Researcher: A tryptophan sits beside a hydrophobic patch on our target, a Mop domain-containing protein from Pseudomonadota, and the minibinder meets this site with two helices.

Target: MKTSARNVFSGKVSALTAGAINTEVEITTDGGDKLVAIVTQASVRELGLALGKEAFALVKAPWVILMADDGEVRFSARNQLKGTVQKTSRGAINTDVVLALAGGTQVHAVVTNEAVTELGLKEGSPATALIKASHVVLGVPA

Starting binder: SDEEAAREARFALMPARIQNLRHGVFTQVLAAMREARRAGRADEPASKERVARIWRKLSDIMDLNEEFDETDDEGLKRRLLRRVEEIAS

Predicted structure:
Amino acid sequence: MKTSARNVFSGKVSALTAGAINTEVEITTDGGDKLVAIVTQASVRELGLALGKEAFALVKAPWVILMADDGEVRFSARNQLKGTVQKTSRGAINTDVVLALAGGTQVHAVVTNEAVTELGLKEGSPATALIKASHVVLGVPA
Amino acid sequence: SDEEAAREARFALMPARIQNLRHGVFTQVLAAMREARRAGRADEPASKERVARIWRKLSDIMDLNEEFDETDDEGLKRRLLRRVEEIAS
């Protein structure tokens, strides 16, 4: 599958929590990394989302917020993915950052050069990716 | 022309402008949380509401950033940037 999204997380549905009009769906990769999406109840039905269903999650790199990991702050955001900066690729105004998670998942973020400098991000730095569940697009294999 | 090149450059920088404003509001969330913790007031309703208000600003900016990235309409992009600037101010 080829998409404009830099992040494709493949795994299985490991939890569903239905709300009034939306459902929170958790995807767990083979390596144990977890990502939560919020989707409509219609999407749950149309895609056949259920426990154990094969699924993938799409997130565009510019929509990932990077935080320098100081270890002492907890957020209510549904996706707070701790990892280590594996690679940085500086461009003219933006830097592409690859964050490696414990489960082997790579998270691509595109942040401004100013933000990279202010956060002190370099290869080997701990960092956390913050991703809104509503910004995660779910798909299932055809 | 030099005028067209300058206009093209300013337009090309709008995505970075939004991300910098988003980063600034995110820093305000962190500062508010740390201030409440240092003061021993992290559990107080007023402190929680202040943090929640700034967090809502960040959440709104993230949604506007997504909409900005998804459109090719320059006029809409400029309006979205203006909305982000208003929220971040």

Modeller: The structures are computed, so every binding outcome is a prediction, not a measurement. Each step edits the baseline, meaning the best binder so far.

Researcher: What's p.Pro15His likely to do to binding?

Modeller: Likely diminish it. Pro15, in the binder's first helix, has no steady partner, and the histidine variant cannot be placed reliably on the target. The contacts don't explain why.

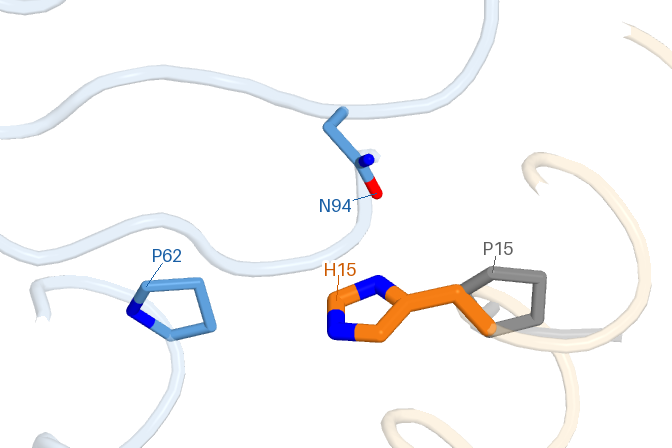
The p.Pro15His edit near target Pro62 and Asn94, with the old side chain gray, the new one orange and target residues blue. In every panel, a dashed line is a polar contact in that particular model; a bond that most other predictions lack is treated as absent in the text.

Researcher: Is p.Glu70Gln likely to be harmful to binding?

Modeller: Yes, likely harmful. Glu70, in the binder's second helix, forms a salt bridge with target Lys60 and rests against target Trp63. Glutamine lacks the charge, which may be why the binding mode becomes uncertain.

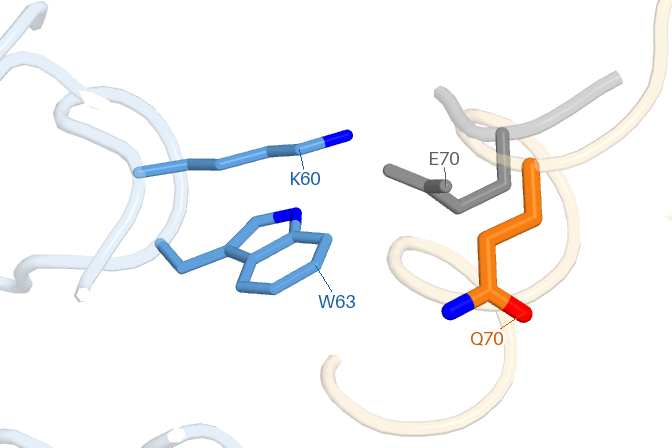
The p.Glu70Gln edit with target Lys60 and Trp63.

Researcher: Rate p.Arg22Met for its effect on binding.

Modeller: Harmful, most likely. The binder's first-helix arginine hydrogen-bonds to the backbone of target Pro62 and lies against target Ile65. Methionine's side chain cannot donate that bond, a plausible reason no dependable complex emerges.

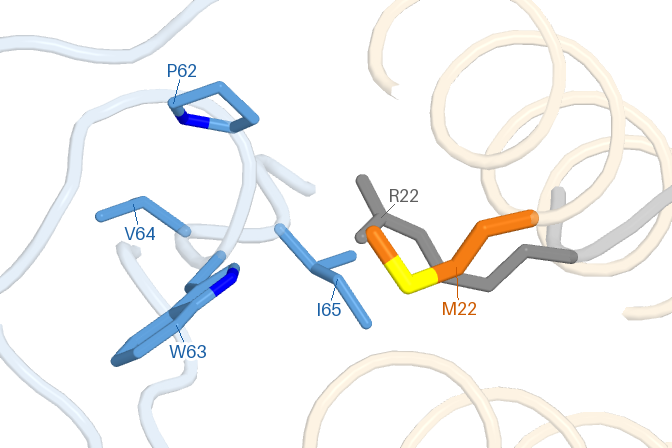
The p.Arg22Met edit with target Pro62 through Ile65.

Researcher: How would you characterise the impact of p.Asn20Ala on the bound state?

Modeller: It is predicted to be destabilised. Binder Asn20 hydrogen-bonds from the first helix to target Thr112 and Glu114. Alanine leaves the binder's placement in doubt, suggesting that these bonds help align it.

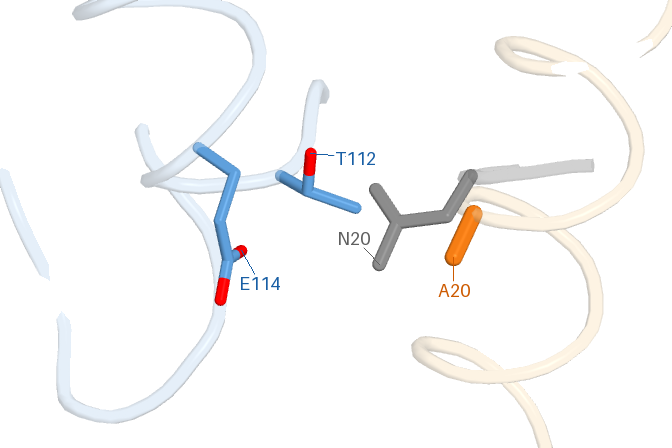
The p.Asn20Ala edit with target Thr112 and Glu114.

Researcher: Does p.Met62Trp hurt binding?

Modeller: No, it is predicted to help. The binder's second-helix methionine touches target Ile65, Lys132 and His135. Tryptophan keeps those, adds target Ala77, Leu130 and Ile131, and hydrogen-bonds to the backbone of target Trp63. Its broad ring probably fills the space better while supplying a donor. This edit joins the baseline.

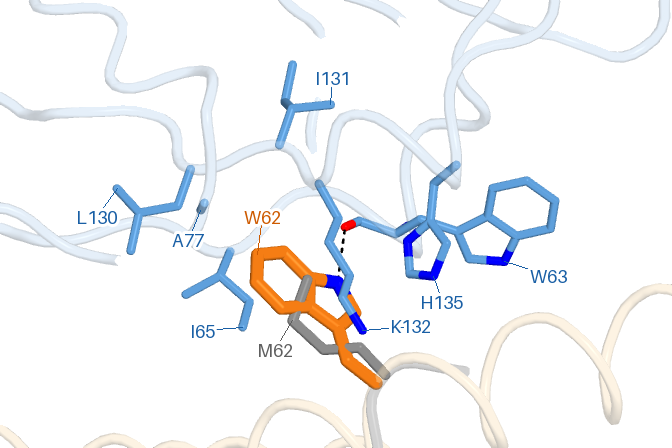
The p.Met62Trp edit with target Trp63, Ile65, Ala77, Leu130 and Ile131.

Researcher: If p.Glu66Lys were made, would binding suffer?

Modeller: No, predicted binding would improve greatly. Both side chains lie against target Trp63 and His135 from the second helix. Elsewhere, binder Arg34 regains a salt bridge to target Asp70, while binder Glu70 loses its bridge to target Lys60. That trade hardly explains the gain, though removing a negative charge among the binder's acidic residues may ease repulsion. Lys66 is carried forward with Trp62.

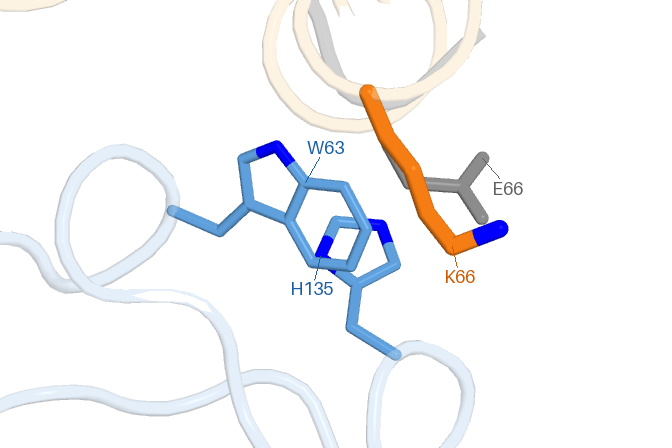
The p.Glu66Lys edit with target Trp63 and His135.

Researcher: What's p.Leu58Val likely to do to binding?

Modeller: Likely nothing. Leu58 in the binder's second helix leans on target Ile65, which the shorter valine only grazes. That contact appears dispensable, and the baseline keeps leucine.

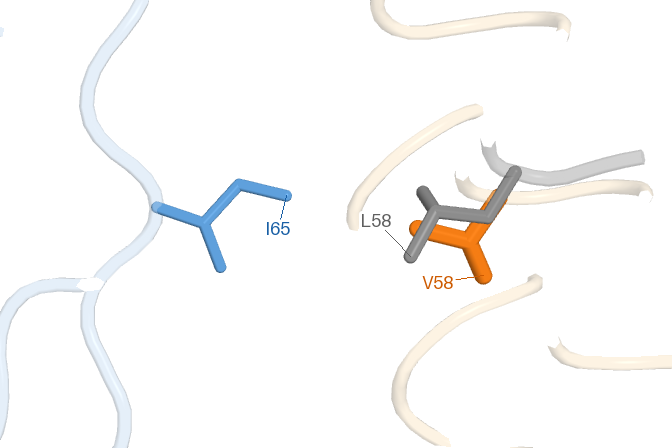
The p.Leu58Val edit with target Ile65.

Researcher: Is p.Met33Tyr likely to harm binding?

Modeller: No, likely neutral. The binder's first-helix methionine touches target Val73 and Phe75. Tyrosine keeps the former contact and trades the latter for a hydrogen bond to the backbone of target Glu72. These may cancel out, and methionine stays.

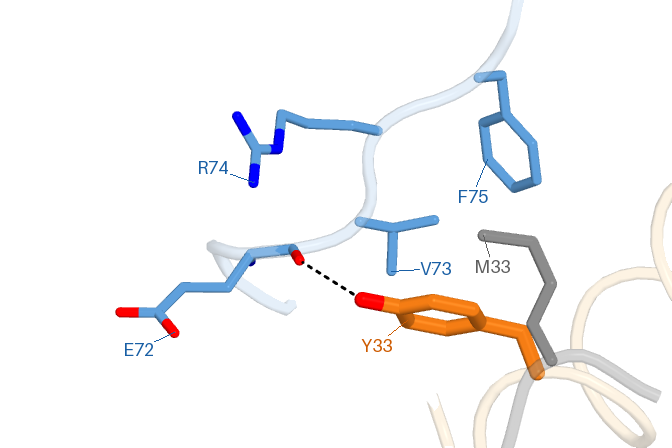
The p.Met33Tyr edit with target Glu72 through Phe75.

Researcher: Rate p.Trp62Lys as a change to binding.

Modeller: Very harmful, most likely. Binder Trp62 sits against target Ile65, Leu130, Ile131, Lys132 and His135, whereas the lysine variant has no trustworthy fit. Losing the ring and putting a positive charge among hydrophobic groups, near another lysine, is probably costly.

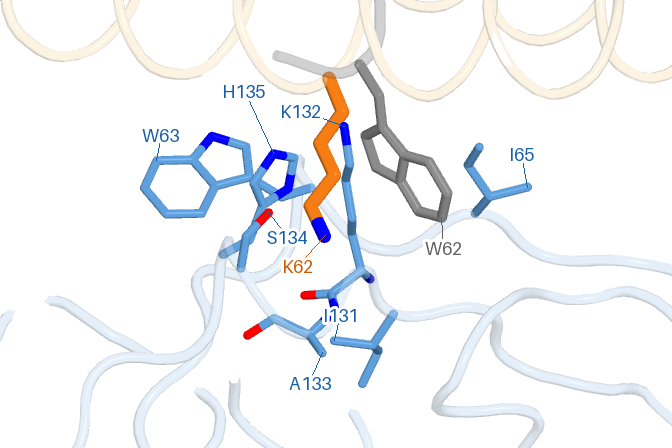
The p.Trp62Lys variant laid onto the baseline's pose, with target Trp63, Ile65, Ile131, Lys132 and His135.

Researcher: How does p.Lys66Ala affect the bound state?

Modeller: Its predicted stability is essentially unaltered. Alanine still touches target Trp63 and His135, and binder Glu70 recovers its bridge to target Lys60. The earlier gain may therefore owe more to removing glutamate than to adding a positive charge. The baseline retains lysine.

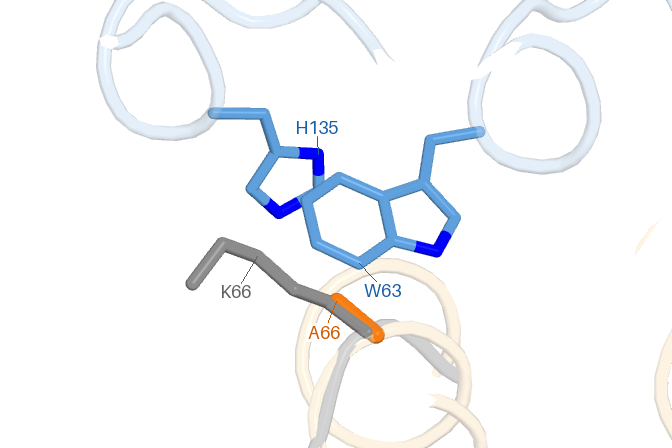
The p.Lys66Ala edit with target Trp63 and His135.

Researcher: Does p.Asn20Ser hurt binding?

Modeller: Yes, it is expected to. Binder Asn20 hydrogen-bonds to target Thr112 in this baseline, but serine scarcely reaches that residue or target Glu114. Binder Gln19 also loses its bond to the backbone of target Val110, and binder His23 loses contact with target Leu119. Together with the alanine result, this suggests that reach matters as well as polarity.

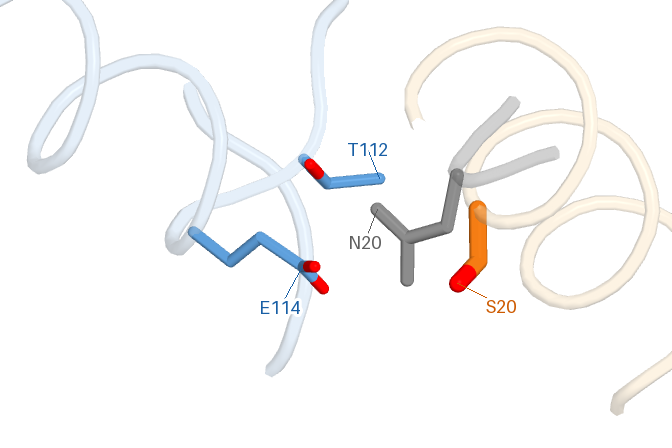
The p.Asn20Ser edit with target Thr112 and Glu114.

Researcher: If p.Asp63Leu were made, would binding suffer?

Modeller: Yes, predicted binding would suffer badly. Asp63 in the binder's second helix forms a salt bridge with target Lys132 and a hydrogen bond with target His135. Leucine's side chain can make neither, which probably explains why no convincing arrangement appears.

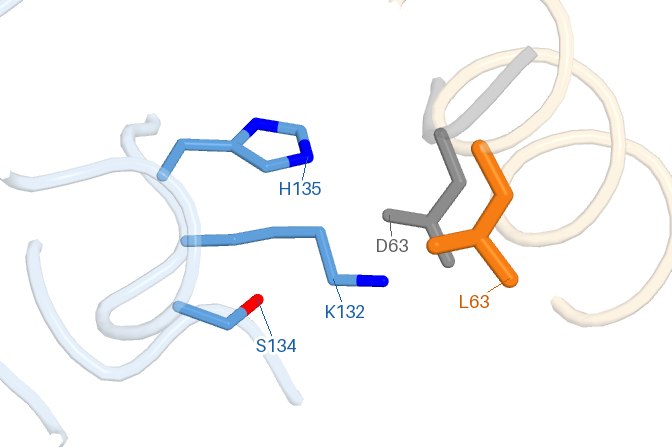
The p.Asp63Leu edit with target Lys132, Ser134 and His135.

Researcher: What's p.Pro15His likely to do on the present baseline?

Modeller: Likely enhance binding. Histidine touches target Pro62, where the binder's proline has no lasting contact. Binder Asn65 gains a hydrogen bond to that target residue's backbone as binder Gln19 loses one, and binder Asp69 stops packing against target Trp63. The same edit weakens the starting binder in the predictions, so its benefit may depend on the seating provided by binder Trp62 and Lys66. His15 joins the baseline.

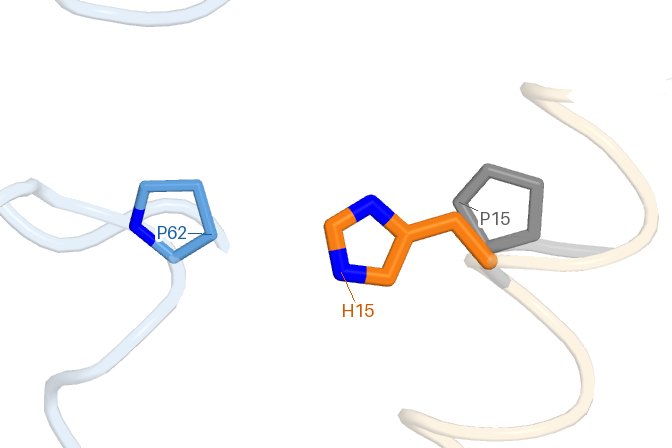
The p.Pro15His edit with target Pro62.

Researcher: Is p.Trp62Met likely to be harmful?

Modeller: Yes, likely harmful. Of the tryptophan's partners, methionine keeps only target Ile65, and the bond to the backbone of target Trp63 disappears. This supports the idea that the site suits a large ring carrying a donor.

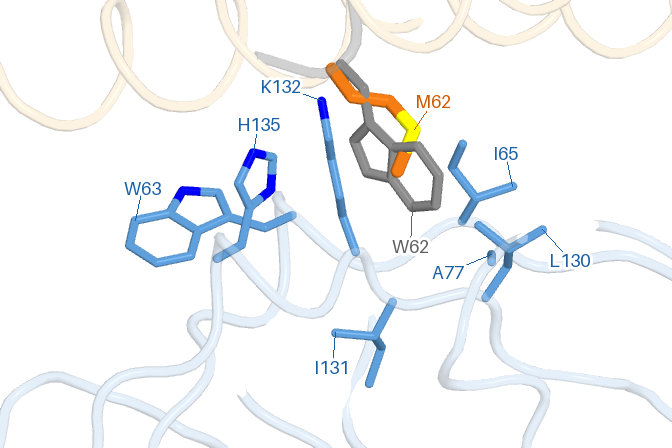
The p.Trp62Met edit with target Trp63, Ile65, Leu130, Lys132 and His135.

Researcher: Rate p.Glu70Lys for binding.

Modeller: Harmful, most likely. Binder Glu70 rests against target Trp63, which lysine only brushes. The bond to the backbone of target Pro62 also shifts from binder Asn65 back to binder Gln19. Glutamine and lysine both fare worse, hinting that negative charge helps here, although this baseline lacks the bridge to target Lys60.

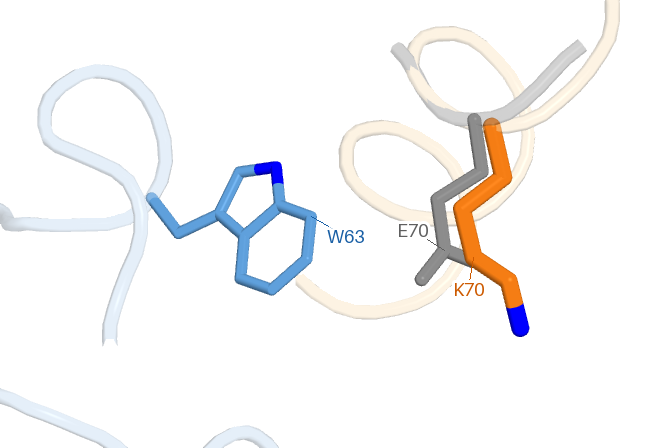
The p.Glu70Lys edit with target Trp63.

Researcher: How would you characterise the impact of p.Trp55Asn?

Modeller: The bound state is predicted to be about as stable. Trp55 in the binder's second helix covers target Phe75 and Ala77 and hydrogen-bonds to target Ser76. Asparagine hardly reaches Phe75, but binder Leu58 switches from target Ile65 to that ring, perhaps compensating. Tryptophan stays.

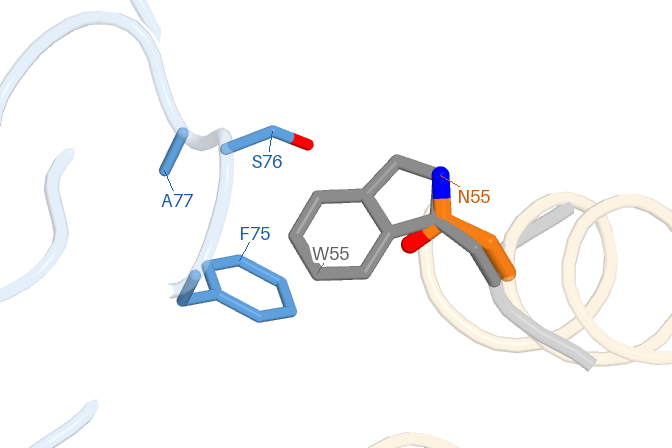
The p.Trp55Asn edit with target Phe75, Ser76 and Ala77.

Researcher: Would binding suffer with p.Lys66Val?

Modeller: Yes, predicted binding would suffer. Valine still meets target Trp63 and His135, but binder Leu13 loses target Ile93, and binder Asn65 loses its bond to target Pro62. Beta-branched valine suits helices less well than lysine or alanine, so it may disturb the binder's seating.

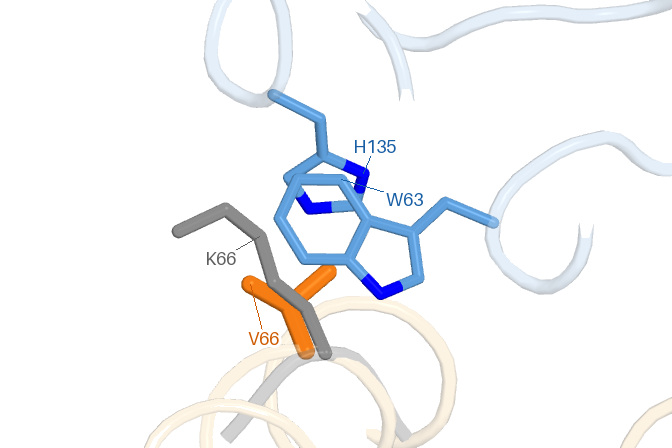
The p.Lys66Val edit with target Trp63 and His135.

Researcher: Which design ranks highest?

Modeller: The one carrying p.Pro15His/p.Met62Trp/p.Glu66Lys. It is predicted to bind far better than the start, with a confidently modelled interface.

Its sequence: SDEEAAREARFALMHARIQNLRHGVFTQVLAAMREARRAGRADEPASKERVARIWRKLSDIWDLNKEFDETDDEGLKRRLLRRVEEIAS

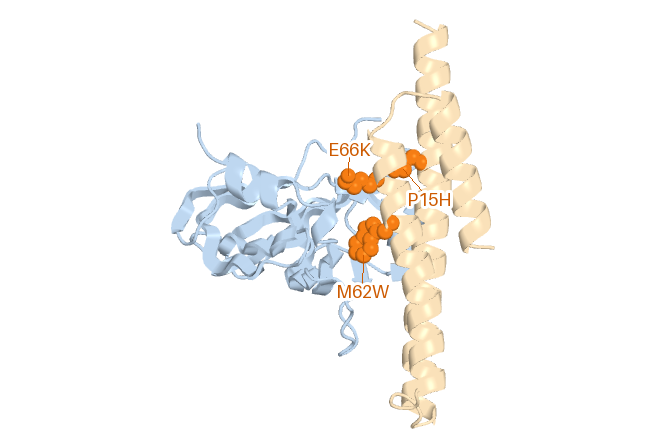
The final complex, with the target pale blue, the binder pale orange and side chains that differ from the start as orange spheres.

Researcher: So what does this target want from a binder?

Modeller: The predictions favour tryptophan at binder position 62, filling the patch around target Ile65 and Leu130, and aspartate at binder position 63, pairing with target Lys132. They also favour hydrogen bonds from binder Asn20 and Arg22, and binder Glu70 beside target Trp63.

Elsewhere on the binder, position 66 does better with lysine or alanine than with glutamate or valine, and His15 helps once Trp62 and Lys66 are present. Positions 33, 55 and 58 each tolerate the one substitution tried, while Gln19, His23 and Phe26 contact the target but are untested. The predictions argue against lysine or methionine at 62, a hydrophobic replacement at 22 or 63, a shorter side chain at 20, and losing the acid at 70.